# An antibody Fv against a thioredoxin-dependent peroxiredoxin

The target is a thioredoxin-dependent peroxiredoxin from Candidatus Peregrinibacteria, possibly one domain of the full protein: MVLHSGDSAPAFSASDQSGSIHALHDYFGRWLLLYFYPKDDTPGCTKEACGFRDHYAHLSKQIAILGVSKDDAASHKLFAEKFALPFPLLADSDRVIITAYGADGVFFPKRVSFLIDPHGTIAKIYDTIDCDSHAEEVHRDITANM

The starting binder is an antibody Fv: VH: EVQLVESGGGLVQPGGSLRLSCAASGFTFSRYFMSWVRQAPGKGLEWVSVINNGGNANYADSVKGRFTISRHNSKNTLYLQMNSLRAEDTAVYYCARLYGTGFVWGQGTTVTVSS VL: DIVMTQSPSFLSASVGDRVTITCRASQGISKRLAWYQQKPGKAPKLLIYAADQLESGVPSRFSGSGSGTEFTLTISSLQPEDFATYYCQQSNKNFITTFGQGTKLEIK

Folding the sequences together gives this model.
Amino acid sequence: MVLHSGDSAPAFSASDQSGSIHALHDYFGRWLLLYFYPKDDTPGCTKEACGFRDHYAHLSKQIAILGVSKDDAASHKLFAEKFALPFPLLADSDRVIITAYGADGVFFPKRVSFLIDPHGTIAKIYDTIDCDSHAEEVHRDITANM
Amino acid sequence: EVQLVESGGGLVQPGGSLRLSCAASGFTFSRYFMSWVRQAPGKGLEWVSVINNGGNANYADSVKGRFTISRHNSKNTLYLQMNSLRAEDTAVYYCARLYGTGFVWGQGTTVTVSS
Amino acid sequence: DIVMTQSPSFLSASVGDRVTITCRASQGISKRLAWYQQKPGKAPKLLIYAADQLESGVPSRFSGSGSGTEFTLTISSLQPEDFATYYCQQSNKNFITTFGQGTKLEIK
Repeated sequence: MVLHSGDSAPAFSASDQSGSIHALHDYFGRWLLLYFYPKDDTPGCTKEACGFRDHYAHLSKQIAILGVSKDDAASHKLFAEKFALPFPLLADSDRVIITAYGADGVFFPKRVSFLIDPHGTIAKIYDTIDCDSHAEEVHRDITANM
Repeated sequence: EVQLVESGGGLVQPGGSLRLSCAASGFTFSRYFMSWVRQAPGKGLEWVSVINNGGNANYADSVKGRFTISRHNSKNTLYLQMNSLRAEDTAVYYCARLYGTGFVWGQGTTVTVSS
Repeated sequence: DIVMTQSPSFLSASVGDRVTITCRASQGISKRLAWYQQKPGKAPKLLIYAADQLESGVPSRFSGSGSGTEFTLTISSLQPEDFATYYCQQSNKNFITTFGQGTKLEIK
């Protein structure tokens, strides 16, 4: 599936590392970054998650952040604890969310992020990501658009 | 459950001022866009204003310069300061939270502008 | 401002009828559309958001369709509690919002 800016974001519902359920409609009325990554506790995925963590004091004032991979909640919990990640990681072991967002790769989910506006509309798709600078990129985009 | 409770409506003379309040509960108020929508007696719905979570606002042309939307995030309260009131401002005023492309509504508070 | 035009303004129908209300936007709005039901003395109730997503607790006889400039609310089998005024509403990328003028649905 190919999504574009202006499309309605596909609905989702999944557990995070703590067992809490997150659905798209829980985020209506506020900005949401839904980011997809290949696998917990790998070098690129760790850089990306830690980037969001390091900018979280500012980002969380304006935007919710959800990470998605096919790792289970137990794996997400270890990853979040190891790196003190302050945002939910959604367990998509059945790839329902990954497939709905067109983030399937050959063996792992693609590294792609979706900025979703308060209507639940895709405002921006990030399909070329530098793991070292992605959180700063998102921060600049939110500031420019808010 | 999301709850929005408006207050501060009443009878006021033309040229007068009134401040409406909306007490919000059941969600993290500080993170959501909020709106006021009004309905004159026997008429349709008219959007008045929106405020984002950072305090930036937009207004309908009919109220621009006279009404000010604001929020106090630690008190979970939305406000509408209405100045230079006119007879055509007579309406039920609804507090509303953005939900997808629509709104979740309060029960409204009545403002009557009459001599 | 984006003008929303509803059709018809008044509709008379019987219980069990299939009812269709249309809404036309003066500019393309993608699926940034909602439908409301309002009964006298009550706040509007959200029926449909994103043009075609049924809100929780709304009966399945209600449905929405459309994208761009043309939108439809359908009630597949009218019930006594469905006699009300219906509004469409758009909200643009800057969250400036306009409503249709309303459609009053009356019992025949």

Heavy-chain residues carry the prefix H:, light-chain residues L:, and target residues none. Numbering runs sequentially along each chain and follows no antibody scheme.

The site is built largely from loops. One stretch runs from F28 through G29 and R30 to W31, and another presents P118 and H119. Around them lie the helical residues D26, S60, K61 and Q62, and the last residue of the chain, M146.

None of these binders has been made or assayed, so every structure and binding outcome is a prediction. Each variant is built on the working design, the best one so far, and compared with it.

## CDR-H3, CDR-H2 and their surroundings

The first change is H:L98R, in CDR-H3, where the leucine packs against G29, P118 and H119. Due to this change, the predicted interaction is reinforced, and the variant becomes the working design.

The arginine lies against G29 and P118. Nearby, H119 trades its hydrogen bond with L:S91 for one with the backbone of L:N92, while H:F33 and H:N52 reach M146. Arginine's long stem may preserve leucine's packing while its charged tip stays hydrated. No salt bridge appears, so the benefit may come from the way the neighbours settle.

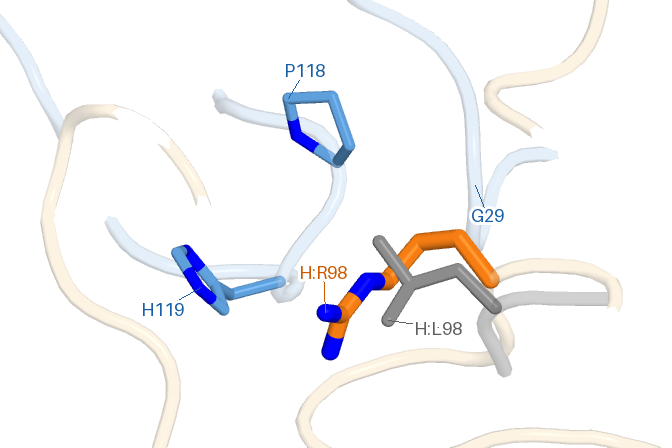
H:L98R beside G29, P118 and H119, with the old side chain in gray, the new one in orange and target residues in blue. Throughout, dashed lines are the polar contacts of just the one model drawn; some don't hold up in repeat predictions, and the text doesn't count them.

H:V50I adds a carbon to a CDR-H2 valine that rests against M146. The predicted affinity conferred by H:V50I trails that of the working design by a wide margin. No reliable binding pose emerges, so there are no new contacts to read. The space beside M146 may be too tight for even this small addition.

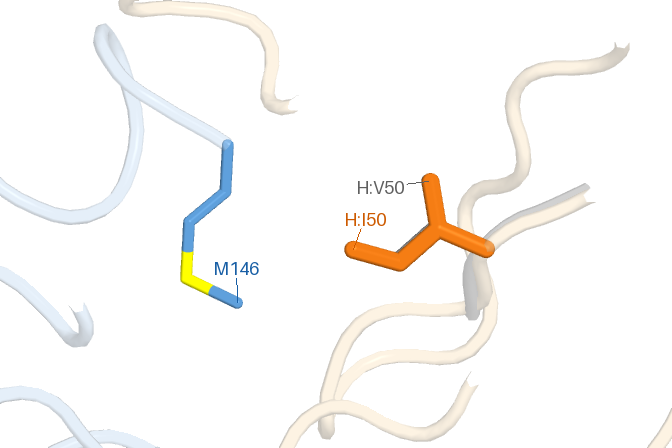
H:V50I near M146.

The next variant pairs H:N53I with H:R98Q. The CDR-H2 asparagine hydrogen-bonds to the backbone of K61, and the arginine covers G29 and P118. If this pair is tested, it is expected to come out far behind the working design.

The binder shifts on the target. The isoleucine finds no lasting contact, and the glutamine only grazes H119. The backbone of H:G100 gains a hydrogen bond to H119, but H:Y32 loses its bond to D26, and H:F33 and L:F95 leave M146. Removing a polar anchor and shortening a central side chain could each loosen the fit, and their effects cannot be separated here.

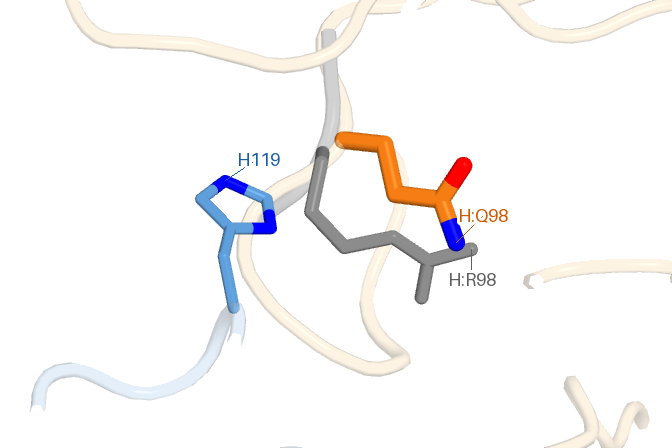
H:R98Q near H119, with the old binder laid onto the new pose.

H:I51N replaces a CDR-H2 isoleucine that has no steady contact with the target. The predictions suggest that this variant binds far less strongly than the working design, and they leave its position on the target uncertain. Interface contacts do not explain the loss. This isoleucine usually faces into the antibody domain, so a polar replacement may unsettle the base of the loop.

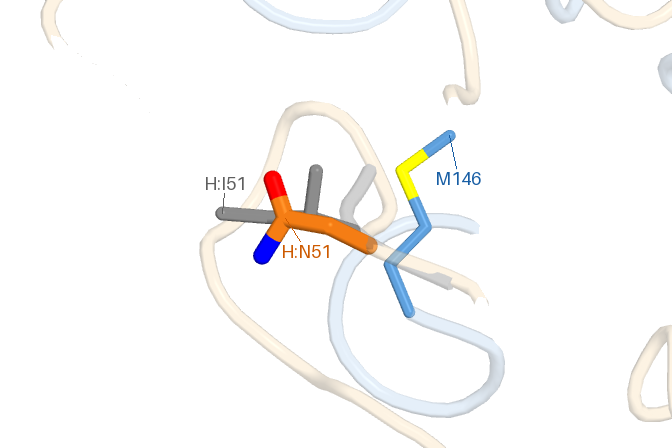
H:I51N, with M146 drawn on the target.

H:Y99F and L:F95M come together. The CDR-H3 tyrosine packs on F28, while the CDR-L3 phenylalanine touches P118, H119 and M146. With both introduced, the computed affinity falls sharply, and no dependable pose is found. One change removes a hydroxyl and the other swaps a rigid ring for a flexible chain. Either could be responsible, although both sound conservative.

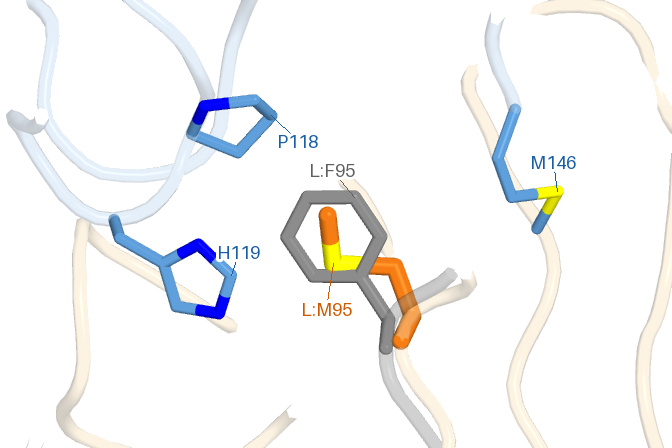
L:F95M near P118, H119 and M146, with the variant laid onto the earlier design's pose.

## CDR-H1 and the glycine of CDR-H3

H:R31K and H:F33Y both alter CDR-H1. The arginine packs on R30, bringing like charges close together. The phenylalanine forms a backbone-to-backbone hydrogen bond with G29 and lies against W31, P118 and M146. Due to the pair, the modelled interaction is strengthened, and both changes join H:L98R in the working design.

The lysine still packs on R30, without the close approach of charges, and hydrogen-bonds to the backbone of S60. The tyrosine keeps the G29 bond and the packing on W31 and P118, and adds a hydrogen bond to W31. M146 is now held by H:N53 and H:N56 instead of positions H:33, H:52 and L:95. H:R98 reaches H119, and the L:N92 bond lapses. Eased repulsion and better polar pairing are both plausible causes, but neither change is tried alone.

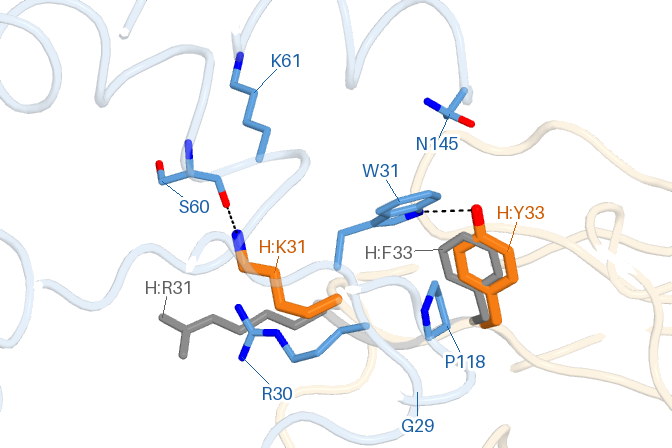
H:F33Y and H:R31K among G29, R30, W31, S60, K61 and P118.

Between those positions, H:Y32L replaces a tyrosine that hydrogen-bonds to the backbone of D26 and packs on G29 and R30. The affinity computed for H:Y32L lags far behind that of the working design.

Leucine keeps the packing but has no hydroxyl to offer D26. H:N53 also leaves M146, and a new bond from H:R97 to the backbone of F28 does not make up the difference. The position appears to need tyrosine's reach and polar tip as well as a hydrophobic surface.

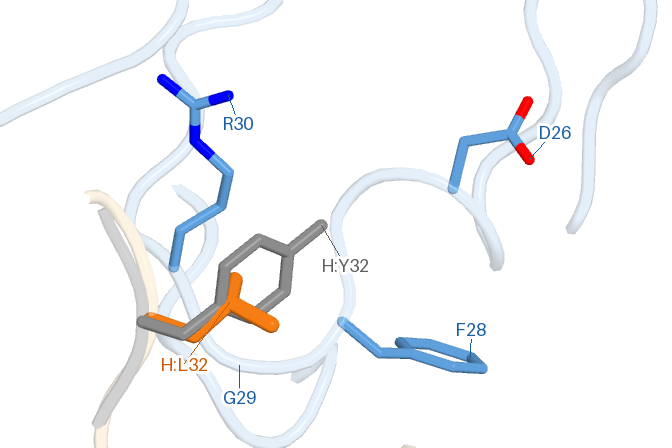
H:Y32L beside D26, F28, G29 and R30.

H:G100W puts the largest side chain on a CDR-H3 glycine that lightly brushes F28, G29, P118 and H119. If tested, it should finish well behind the working design, according to the predictions. The complex no longer has a well-defined arrangement. The glycine sits where the two target loops meet, and there is probably no room for an indole ring.

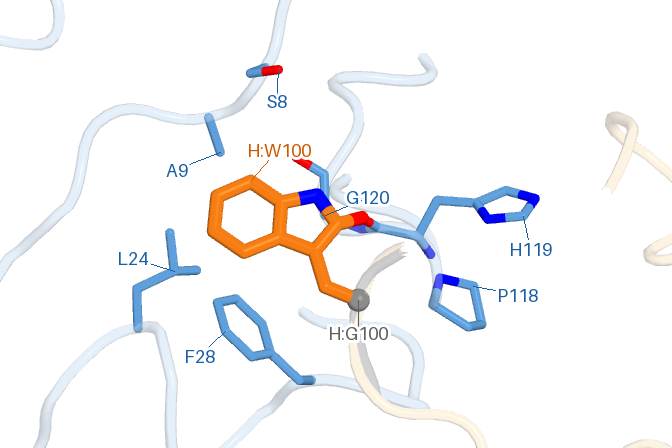
H:G100W with F28, P118, H119 and neighbouring target residues.

H:G100D gives the same glycine a much smaller, negatively charged side chain. It seems from the modelling that this variant binds much more weakly than the working design, again without a trustworthy pose. Burying a carboxylate would be costly. Since two such different residues both fare badly, the simpler inference is that the loop needs glycine's small size or backbone freedom.

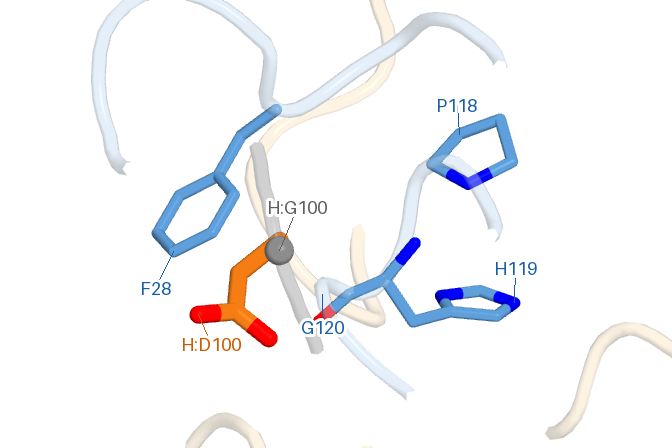
H:G100D near F28, P118, H119 and G120.

## The light chain and its heavy-chain partners

L:K31R changes a CDR-L1 lysine that makes only glancing contact with S8. With the arginine introduced, the predicted affinity drops. The S8 contact remains marginal, and the differences appear at H119. H:R98 loses its packing there, and the side-chain hydrogen bond from L:S91 gives way to backbone bonds from L:S91 and L:N92. A similar exchange accompanied the gain from H:L98R, so these contacts do not clearly account for the decline.

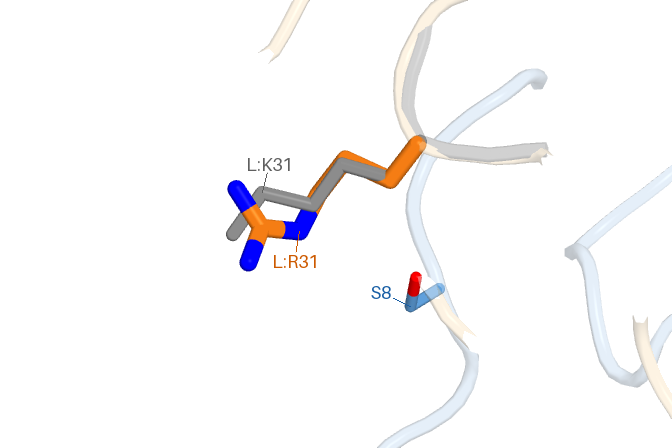
L:K31R near S8.

H:K31T is combined with L:N92I. The lysine packs on R30 and bonds to the backbone of S60, while the CDR-L3 asparagine just skims H119. Due to these changes, the predicted interaction is severely undermined.

The threonine hydrogen-bonds to R30 and packs on R30 and K61, and the isoleucine still hardly meets H119. H:N53 gains a bond to Q62 and L:R32 engages T121, but the S60 bond and the L:S91 bond to H119 are gone. The lost bonds may matter more than their replacements, though either change could be the cause.

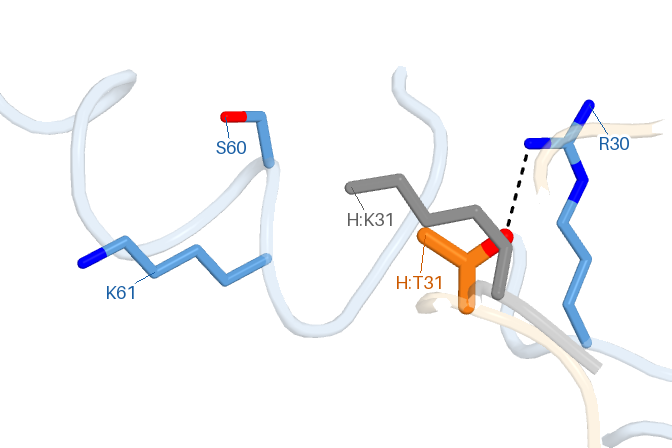
H:K31T beside R30, S60 and K61.

L:F95V shrinks the phenylalanine lying against P118 and H119. The expected affinity with L:F95V is far below that of the working design, and the binder cannot be placed with confidence. A flat aromatic ring suits the rings of proline and histidine, and valine is probably too short to cover them. The earlier methionine variant is consistent with a need for the ring, though it carried a second change.

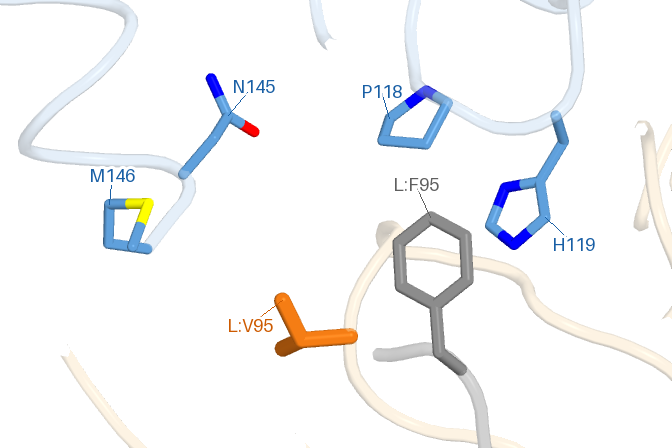
L:F95V near P118, H119, N145 and M146.

H:R98L restores the original leucine, alongside L:S91A. The arginine packs on G29, P118 and H119, and the serine both touches and hydrogen-bonds to H119. If this variant is tested, it is predicted to trail the working design badly.

The leucine only brushes F28, G29 and H119, while the alanine keeps its packing without the hydrogen bond. H:Y32 gains contact with F28, but L:R32 leaves H119, H:N53 leaves M146, and the charge of H:K31 moves close to R30. The result fits the earlier preference for arginine, although the missing hydroxyl may contribute.

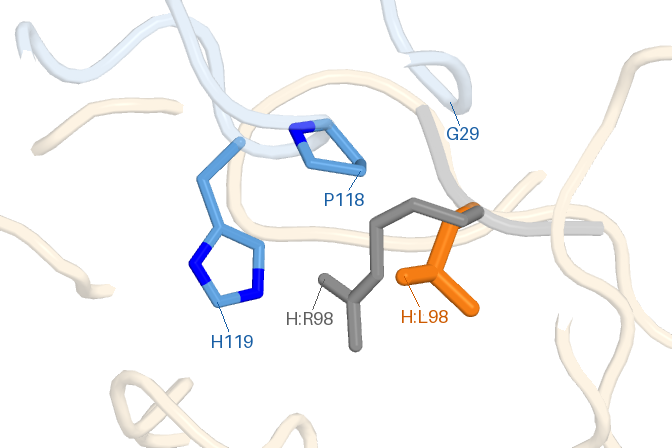
H:R98L beside G29, P118 and H119.

L:Y49F with L:S91A removes two hydroxyls, one from a framework tyrosine that packs on F28 and one from the serine bonded to H119. This variant appears, by prediction, to bind far less strongly than the working design.

The phenylalanine still meets F28. H119 now bonds to the backbones of L:A91, L:N92 and H:G100, and loses contact with H:R98. Both variants carrying L:S91A fare poorly, which hints that the serine helps seat H119, but neither isolates it.

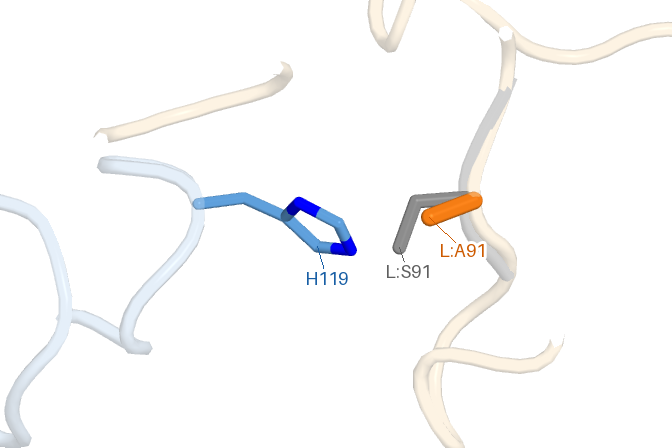
L:S91A beside H119.

## Around W31 and the target's C-terminus

H:N53I and H:N56S replace two CDR-H2 asparagines. The first bonds to the backbone of K61 and packs on M146, and the second bonds to the backbone of M146. With these changes in place, the modelled affinity falls steeply.

The isoleucine packs on Q62 and M146, the serine scarcely reaches M146, and H:K31 comes close to the like charge of R30. Both hydrogen bonds are lost. Exposed backbone groups probably favor polar partners of the right length, which would also fit the earlier H:N53I variant.

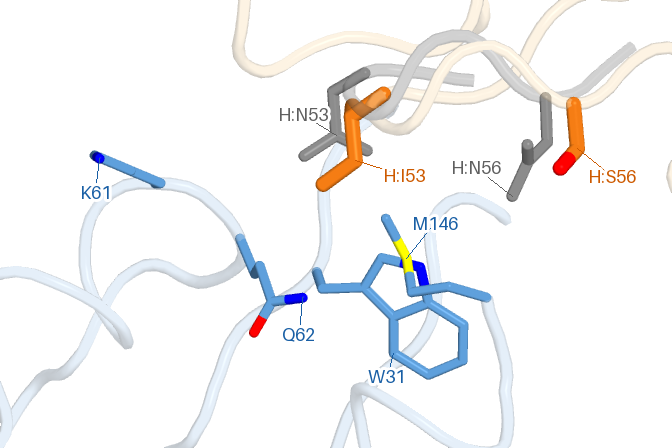
H:N53I and H:N56S near W31, K61, Q62 and M146.

H:Y33D is paired with L:S91R. The tyrosine bonds to G29 and W31 and packs on W31 and P118, while the serine holds H119. Due to this pair, the computed interaction is greatly weakened, and no convincing pose remains. Aspartate puts a charge where a ring met hydrophobic surface, and arginine may crowd H119. Either could disrupt the fit.

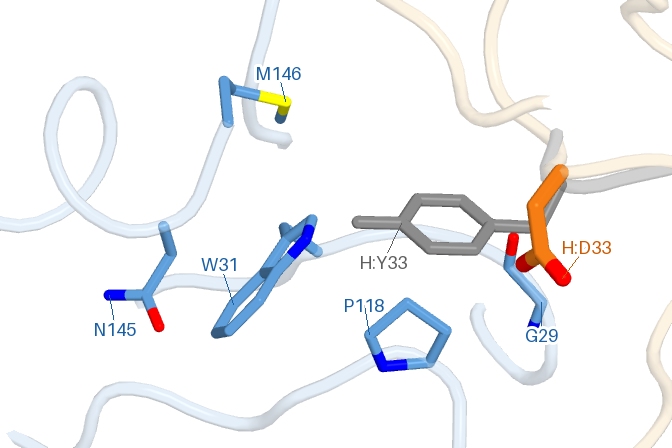
H:Y33D near G29, W31, P118 and M146, with the variant laid onto the earlier design's pose.

## The whole interface

The best design carries H:L98R, H:R31K and H:F33Y. It is predicted to bind far better than the starting Fv, with a confidently modelled interface.

Its sequence is: VH: EVQLVESGGGLVQPGGSLRLSCAASGFTFSKYYMSWVRQAPGKGLEWVSVINNGGNANYADSVKGRFTISRHNSKNTLYLQMNSLRAEDTAVYYCARRYGTGFVWGQGTTVTVSS VL: DIVMTQSPSFLSASVGDRVTITCRASQGISKRLAWYQQKPGKAPKLLIYAADQLESGVPSRFSGSGSGTEFTLTISSLQPEDFATYYCQQSNKNFITTFGQGTKLEIK

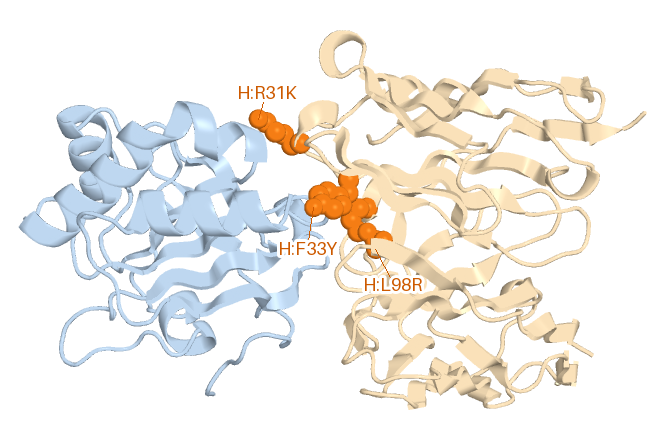
The final complex, with the target in pale blue, the binder in pale orange and the side chains that differ from the start as orange spheres.

The predictions favor a binder that covers the F28–W31 and P118–H119 loops closely. At the centre, they favor a long arginine at H:98, glycine at H:100, an aromatic ring at L:95 and, less certainly, a small hydroxyl-bearing residue at L:91. Tyrosines at H:99 and L:49 cover F28, although the value of their hydroxyls is not tested separately.

Around that centre, they favor side chains that reach the target's hydrogen-bonding groups: H:Y32 for D26, H:K31 and H:Y33 together for S60 and W31, and asparagines at H:53 and H:56 for the backbones of K61 and M146. They argue against extra bulk at H:50, H:100 or L:31, a polar residue at H:51, shrinking the aromatic contacts, and trading those hydrogen bonds for hydrophobic packing alone.